# Shaping a minibinder for a Streptomyces DUF4352 protein

The surface covered by this binder is a patch of loops, strand segments and a short helical turn, where charged side chains mix with small and nonpolar ones. It belongs to a DUF4352 domain-containing protein from an unclassified Streptomyces, and the sequence shown may be just one domain.

Target sequence: MRRRPGRLLGPLLVLLLVGAGPDGSGETVSLDGDRPGERLDVTLTRVVDPAGRADAERLVAVELRLENTGSVPYEDSPAPAAHLLDTEGRRFTGTGTATGAGPSLPETVSLEPGGSASGFVTFRVPEGAGLAAVQFALDAGLGDDVGHWSLS

Starting minibinder, 90 residues: QESELEKAFEKLEELLQKYGIKVSPSEIPDFKYGLYDNEDVLRLLETLSEKIPDEKEKAEFRREFRSFIREFRKASSKERKKLSRKERRQ

Modelled complex:
């Protein structure tokens, strides 16, 4: 009878996307952005842990493939659009820091419809942190449509 | 002059004024180098959004705020890329 729009729908939508992923790697997630026709297919293709160490922190590198399946150009910075979640619920923002895992995504990408790019994003996490998930969103990583890949 | 951060602060103030959002100085985080950390930006967005009672206006504000951050980061990324290539000390 009563519709409860907004808040419940948003969290439920994110949970449904998380539940659809099999093991959190190799699966492609389709994400929409704020602008009409803005859409990416995003795939988490590799996780390298550790990809390096410094002091009490380690580097974790994840490889993302971005494909513009929309009708408008995608122009953004992919590293801050990505987050790593640990098992305690902490979120770590991606950086362009180079590692031995492979080439980083450019600081900015410009993808015409049908275009694609692949590369690594690096996270600095506490040495003892357990990893739970990778997330990616359009619109500076702030979009309401959030891709989620569980790590095991 | 700190043109990119000052421009960002001025544009943010204009956006807050457009939506009638009133903040105390203690609620405004130090923007000096912080508009690139999405945890900080998301916290700011939620703090400011909570001050808008109308759901339609809140949604419009959130979209404009994300657009502002995206444009600021694009402009600032060009500037930081130039400095990084030029001024790697040591």
């Amino acid at each position: 009878m009563r519709r409860r729009p907004g808040r419940l729908l948003g969290p439920l939508l994110v949970l449904l996307l998380v539940g659809a992923g099999p093991d959190g790697s190799g699966e492609t997630v389709s994400l929409d952005g704020d602008r009409p026709g803005e859409r990416l297919d995003v795939t988490l293709t590799r996780v390298v842990d550790p990809a390096g160490r410094a002091d009490a922190e380690r580097l974790v590198a994840v490889e993302l493939r971005l494909e513009n399946t929309g009708s408008v150009p995608y122009e953004d910075s992919p590293a801050p659009a990505a987050h790593l979640l640990d098992t305690e619920g902490r979120r770590f923002t991606g950086t362009g820091t180079a590692t031995g895992a492979g080439p980083s995504l450019p600081e900015t990408v410009s993808l015409e419809p049908g275009g694609s790019a692949s590369g690594f994003v690096t996270f600095r996490v506490p040495e003892g942190a357990g990893l739970a998930a990778v997330q990616f969103a359009l619109d500076a990583g702030l979009g309401d449509d959030v891709g989620h890949w569980s790590l095991s | 002059q700190e043109s990119e951060l000052e421009k960002a602060f001025e544009k943010l103030e204009e956006l807050l004024q457009k939506y009638g959002i009133k903040v105390s100085p203690s609620e405004i985080p130090d923007f000096k180098y912080g508009l690139y950390d999405n945890e900080d930006v998301l916290r700011l967005l939620e703090t400011l959004s909570e001050k808008i009672p109308d759901e339609k206006e809140k949604a419009e504000f959130r979209r404009e705020f994300r657009s502002f951050i995206r444009e600021f980061r694009k402009a600032s990324s060009k500037e930081r890329k130039k400095l990084s290539r030029k001024e790697r000390r040591q």

All structures and effects on binding described here come from prediction, with no laboratory measurement behind them. Each variant carries substitutions in the binder and is compared with the parent, the best design up to that point. The first parent is the starting design, which has no reliably modelled position on the target.

## 1. What do Lys58 to Arg and Arg73 to Ala do?

They are predicted to weaken binding. Both lie in the binder's third helix, where one keeps a positive charge and the other removes one. Neither parent nor variant docks convincingly, so contacts cannot explain the difference.

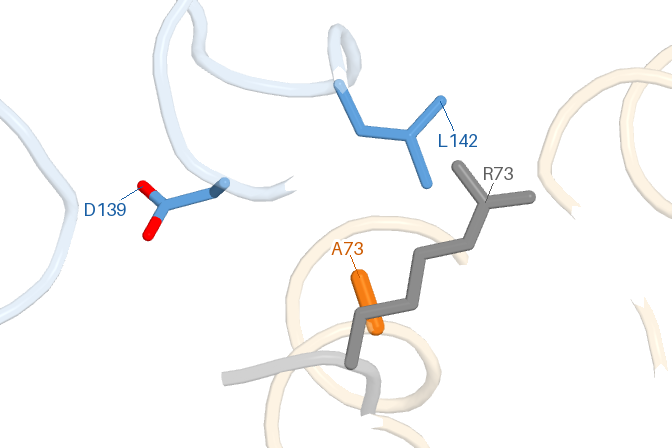
Arg73 to Ala near target Asp139 and Leu142, with the old binder laid onto the new pose, the old side chain gray, the new one orange and target residues blue. In every panel, a dashed line is a polar contact in that particular model; the text follows the consensus of the predictions, so the two can differ.

## 2. How does Glu39 to Asn fare with Arg73 to Glu?

This variant is predicted to bind more weakly. It neutralizes an acid in the second helix and reverses a charge in the third. Its placement remains uncertain, leaving no dependable contacts to interpret.

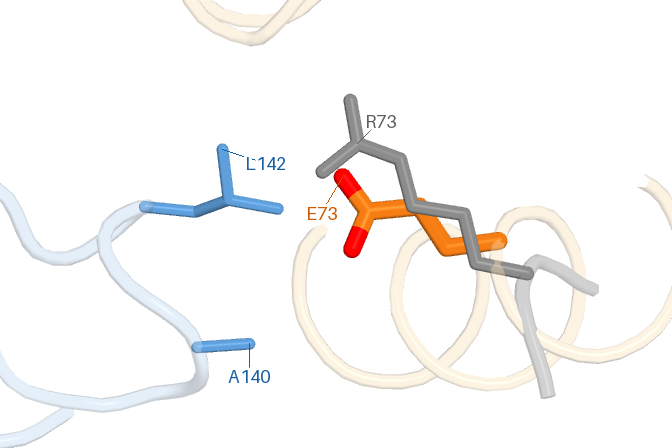
Arg73 to Glu near target Ala140 and Leu142, with the old binder laid onto the new pose.

## 3. What follows from Arg66 to Gly and Ser77 to Gln?

The pair is expected to reduce affinity. Glycine removes a charged side chain and tends to loosen helices, which could matter here in the third helix. With no trustworthy pose, that is only a possibility.

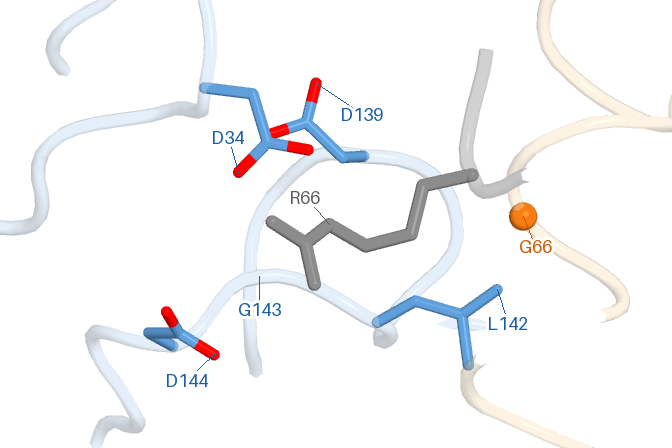
Arg66 to Gly with target Asp34, Asp139, Leu142 and Asp144.

## 4. What about Asn38 to Asp, Leu42 to Ala and Leu48 to Phe?

Together they are predicted to destabilize the complex. The second helix gains an acid, while one nonpolar side chain shrinks and another grows. No clear interface appears to account for the result, and the starting design remains the parent.

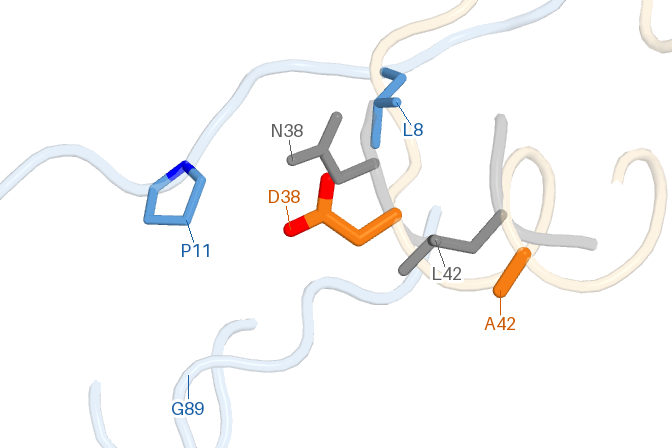
Asn38 to Asp and Leu42 to Ala near target Leu8, Pro11 and Gly89, with the old binder laid onto the new pose.

## 5. What happens with Glu39 to Asp and Arg70 to Lys?

The pair is predicted to strengthen binding greatly, and the variant becomes the parent. A defined interface now appears. Asp39, in the binder's second helix, forms a salt bridge with target Arg91. Lys70, in the third, forms one with target Asp139 and lies against Asp76 and Ala140.

Both substitutions preserve charge, so the gain may come from a better match of reach and shape to oppositely charged partners. Their separate contributions are unknown.

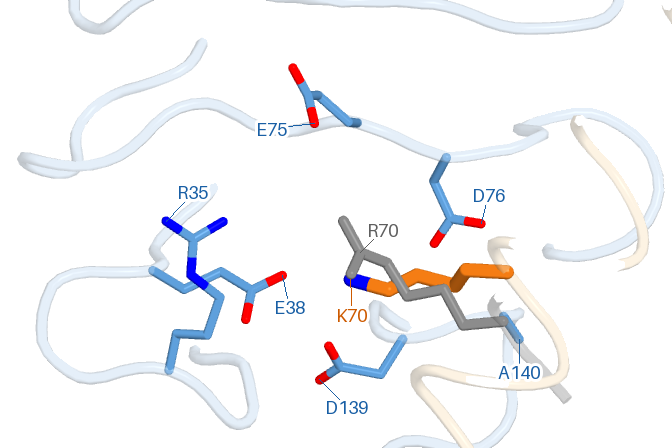
Arg70 to Lys with target Glu75, Asp76, Asp139 and Ala140.

## 6. What is the effect of Asn38 to Phe and Ser77 to Arg?

Binding is predicted to weaken sharply. In the parent, binder Asn38 hydrogen bonds to the target backbone at Pro80 and Ala140 and rests against His83 and Leu142. Binder Ser77 hydrogen bonds to target Glu107. The variant has no dependable pose. Both replacements are much larger, so crowding at either site is plausible.

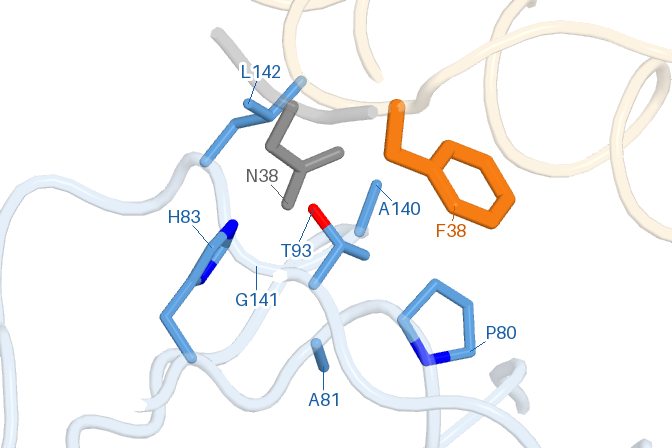
Asn38 to Phe near target Pro80, His83, Ala140 and Leu142, with the variant laid onto the parent's pose.

## 7. How do Asn38 to Ser and Ile69 to Val compare with the parent?

This variant is predicted to bind more tightly, and both substitutions carry forward. Binder Ser38 gives up asparagine's backbone hydrogen bonds, instead bonding to target His83 and touching Thr93. Val69, in the binder's third helix, keeps isoleucine's contact with target Ala140. Smaller side chains may let the helices settle more comfortably, though neither is tested alone.

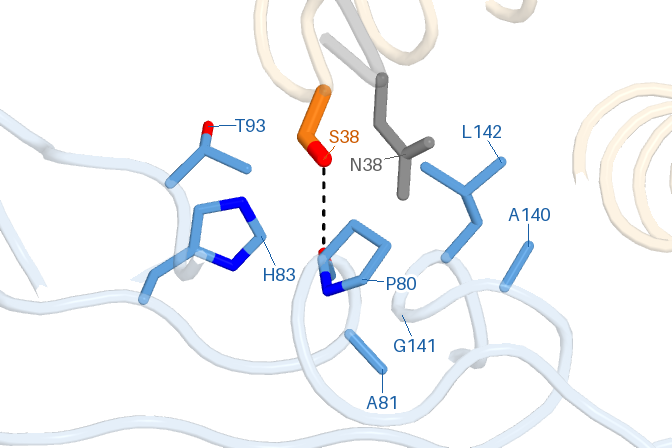
Asn38 to Ser with target Pro80, His83, Thr93 and Ala140.

## 8. What comes of Glu46 to Arg, Arg73 to Leu and Arg80 to Leu?

They are expected to reduce affinity substantially. The parent's Arg73 lies against target Ser77 and Pro80 and hydrogen bonds to the Ala140 backbone, while its Arg80 forms a salt bridge with target Glu107. Binder Glu46 has no lasting contact. Leucine can supply neither polar interaction, and the variant no longer docks reliably, but the responsible substitution cannot be singled out.

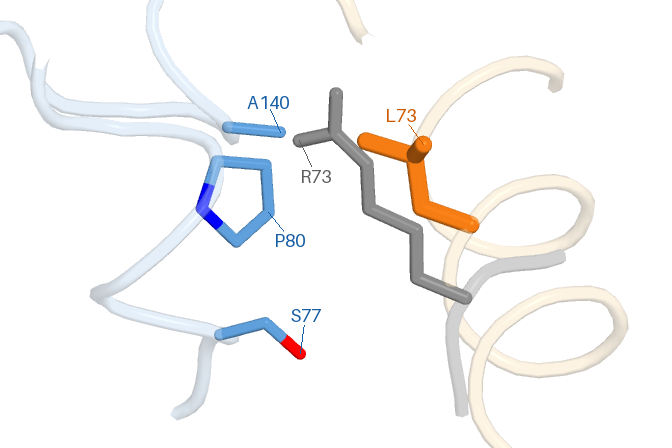
Arg73 to Leu with target Ser77, Pro80 and Ala140.

## 9. How does Arg73 to Leu fare with Arg80 to His and Lys81 to Tyr?

The set is predicted to destabilize the complex severely, and the pose becomes uncertain. In the parent, Arg80 pairs with target Glu107 and Lys81 only grazes it. Histidine is shorter than arginine and mostly uncharged, and tyrosine is neutral. Losing positive charge beside Glu107 may be costly, although binder position 73 changes too.

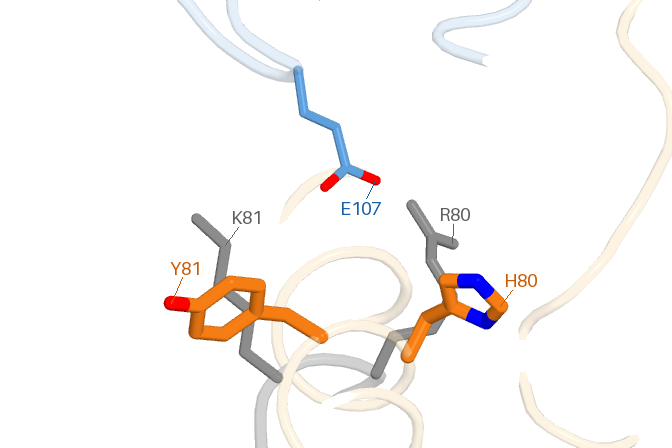
Arg80 to His and Lys81 to Tyr near target Glu107, with the variant laid onto the parent's pose.

## 10. What do Val41 to Leu and Arg66 to Leu do?

The variant is predicted to bind far more weakly. Binder Arg66 forms salt bridges with target Asp34 and Asp144, touches Asp139 and Leu142, and hydrogen bonds to the Leu142 backbone. Leu66 retains only nonpolar contact with Leu142. In the second helix, Leu41 merely brushes that target leucine, which Val41 sits firmly against.

Binder Arg62 picks up a hydrogen bond to the Leu142 backbone, while Lys70 loses touch with target Ala140. The likeliest cost is placing an uncharged side chain among acids, though position 41 may contribute.

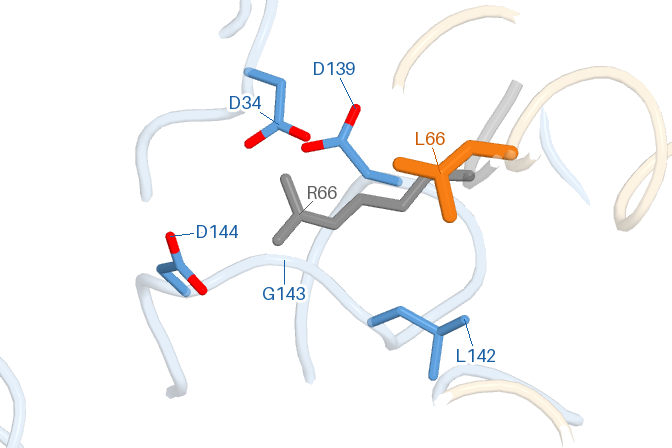
Arg66 to Leu with target Asp34, Asp139, Leu142 and Asp144.

## 11. What about Val41 to Ala, Arg63 to Gln and Arg73 to Lys?

These are predicted to weaken binding markedly. In the parent, Val41 contacts target Leu142, Arg63 contacts Asp34, and Arg73 reaches Ser77, Pro80 and Ala140. The variant has no credible pose. Alanine offers less nonpolar surface and glutamine removes a charge near an acid, but the effects cannot be separated from that of Lys73.

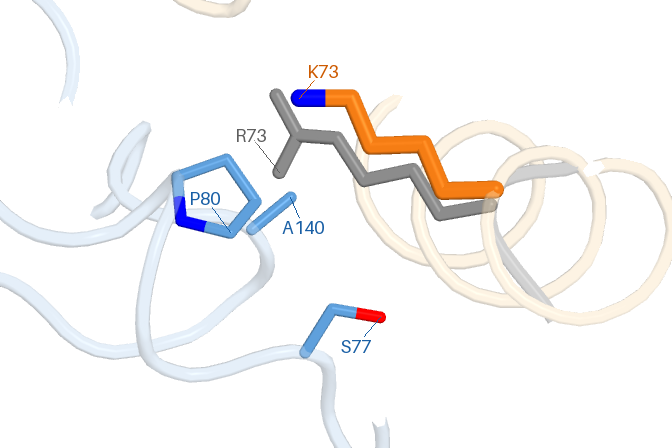
Arg73 to Lys near target Ser77, Pro80 and Ala140, with the variant laid onto the parent's pose.

## 12. What follows from Arg63 to Leu and Arg80 to Glu?

A large reduction in affinity is expected, and the docking becomes unreliable. Leucine replaces a positive side chain that touches target Asp34. Glutamate puts a negative charge where binder Arg80 pairs with target Glu107, so repulsion is a reasonable inference.

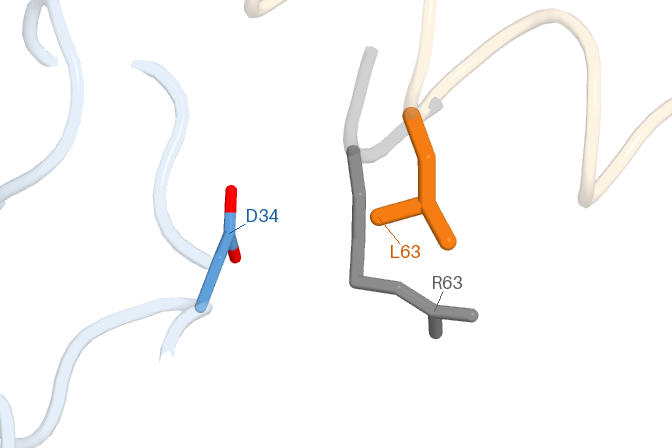
Arg63 to Leu with target Asp34.

## 13. What happens with Arg66 to Lys and Leu83 to Ala?

Predicted binding is essentially unchanged, so the parent stays. Binder Lys66 keeps the salt bridge to target Asp34 and the packing and backbone hydrogen bond at Leu142, but misses Asp144 and Asp139. Binder position 83 has no steady contact with either side chain.

Elsewhere, binder Tyr36 gains contact with target Pro80, and Asp37 hydrogen bonds to Thr93. Binder Ser38 loses Thr93, and Lys70 loses its salt bridge to Asp139. These shifts may roughly cancel.

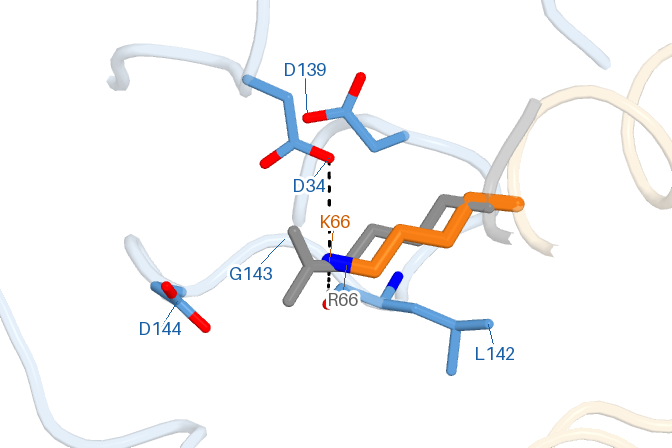
Arg66 to Lys with target Asp34, Asp139, Leu142 and Asp144.

## 14. What is the effect of Lys74 to Leu and Ser77 to Ala?

The pair is expected to enhance affinity and enters the parent. Binder Lys74 only skims target Thr108, whereas Leu74 settles against both Thr108 and Asp76. Binder Ala77 still touches target Glu107, without serine's hydrogen bond. Better packing, along with residues that favor the third helix, may outweigh that loss and Lys70's reduced packing against target Asp139 and Ala140.

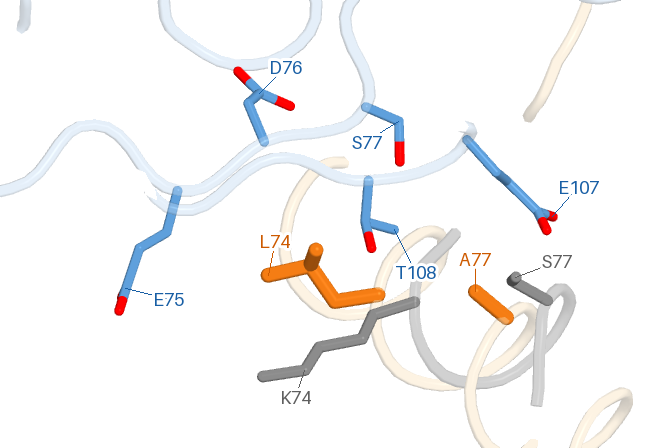
Lys74 to Leu and Ser77 to Ala with target Asp76, Glu107 and Thr108.

## 15. How do Ser38 to Gly and Leu45 to Lys fare?

They are predicted to destabilize the complex. Binder Gly38 loses serine's hydrogen bond and packing with target His83, leaving a glancing contact with Thr93. Lys45, like the leucine it replaces, hardly reaches target Leu142. The salt bridges from binder Asp39 to target Arg91 and from binder Arg62 to target Asp144 also disappear. Glycine may be too small or flexible to hold this part of the second helix in place.

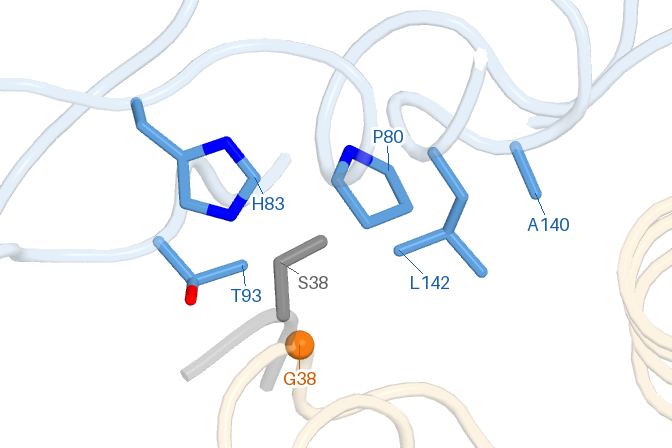
Ser38 to Gly with target His83, Thr93 and Leu142.

## 16. What comes of Arg73 to Gln and Leu74 to Val?

The variant is predicted to bind much more weakly, with no settled pose. Glutamine replaces the arginine contacting target Ser77, Pro80 and Ala140, and valine replaces the leucine against Asp76 and Thr108. Valine is shorter and less suited to a helix, which may undo that packing, but either substitution could be responsible.

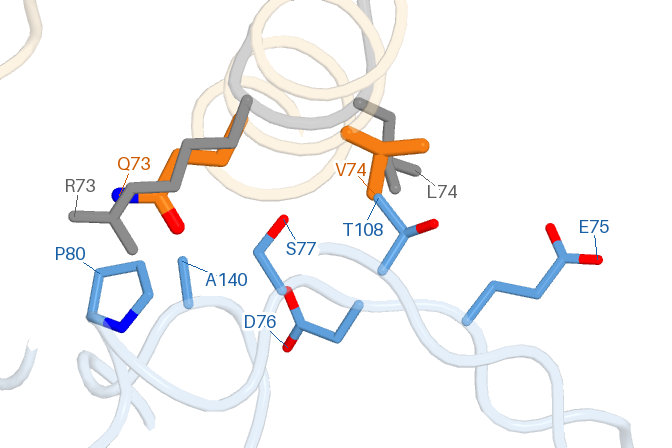
Arg73 to Gln and Leu74 to Val with target Asp76, Ser77, Pro80, Thr108 and Ala140.

## 17. What do Asp39 to Asn and Arg73 to Phe do?

They are predicted to weaken binding considerably, and the placement again becomes uncertain. Asparagine resembles binder Asp39 in shape but lacks the charge for its salt bridge with target Arg91. Phenylalanine brings a rigid ring to where binder Arg73 meets target Ser77 and Pro80. Lost charge pairing, poor fit or both could explain the result.

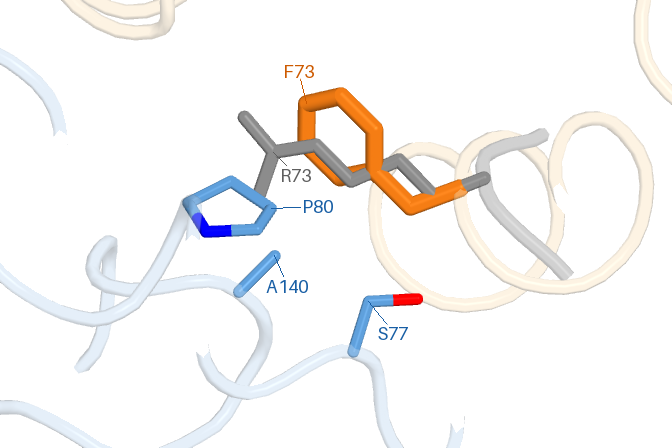
Arg73 to Phe with target Ser77, Pro80 and Ala140.

## 18. What about Ser3 to Thr, Arg66 to Lys and Arg73 to Leu?

This variant is predicted to bind more tightly and becomes the parent. The binder shifts on the target. Its Lys66 keeps arginine's salt bridges to target Asp34 and Asp144, and touches Leu142 while hydrogen bonding to its backbone. Binder Leu73 retains contact with target Ser77 but gives up Pro80 and Ala140. Position 3, in a loop, stays off the interface.

Tyrosines in a binder loop step in: Tyr33 lies against target Pro80 and Glu107, and Tyr36 hydrogen bonds to the Ala140 backbone. Meanwhile, binder Arg63, Val69 and Ala77 lose contact with target Asp34, Ala140 and Glu107, respectively.

The tyrosines may compensate for the missing Arg73. Leu73 also appears in variants 8 and 9, both of which lose Arg80, so its value seems to depend on its surroundings.

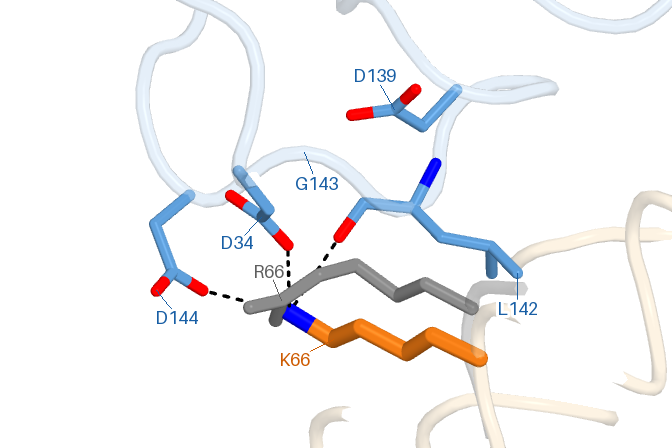
Arg66 to Lys with target Asp34, Asp139, Leu142 and Asp144.

## What does this target want from a binder?

Variant 18 is the best design overall, with a confidently modelled interface and far stronger predicted binding than the start. It combines the substitutions from variants 5, 7, 14 and 18.

Final sequence: QETELEKAFEKLEELLQKYGIKVSPSEIPDFKYGLYDSDDVLRLLETLSEKIPDEKEKAEFRREFKSFVKEFLLASAKERKKLSRKERRQ

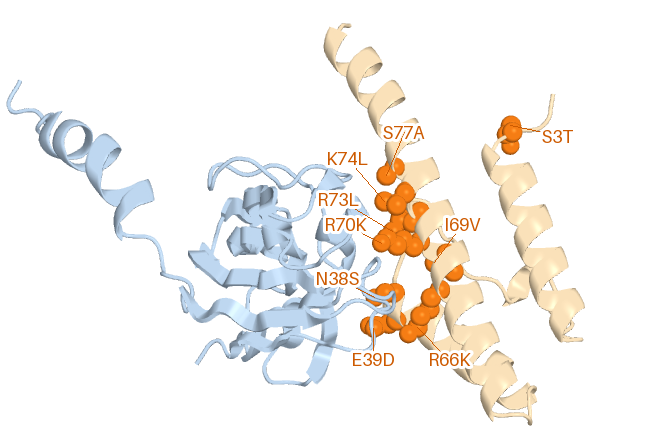
The whole final complex, with the target pale blue, the binder pale orange and side chains that differ from the start shown as orange spheres.

The predictions favor positive side chains along the binder's third helix, facing the target's acids. Binder Arg62 pairs with Asp144, Lys66 with Asp34 and Asp144, Lys70 with Asp139, Lys78 with Glu75, and Arg80 with Glu107. In the second helix, an aspartate at position 39 complements target Arg91.

They also favor close packing between these charges. Binder Val41, Leu42 and Val69 gather around target Leu142, while Leu73 and Leu74 cover the stretch from target Glu75 to Ser77. The binder's loop tyrosines, 33 and 36, lie against target Pro80. Small residues suit binder positions 38 and 77, with serine preferred at 38.

The predictions argue against removing the charge at binder positions 39, 66 or 80, placing phenylalanine or glycine at 38, and exchanging Val41 or Leu74 for the alternatives tried. Position 73 calls for care, since leucine is the only replacement seen in an improved variant, and only alongside Lys66 and Arg80 in a shifted pose. Because every variant changes several residues, these preferences are inferences from combinations.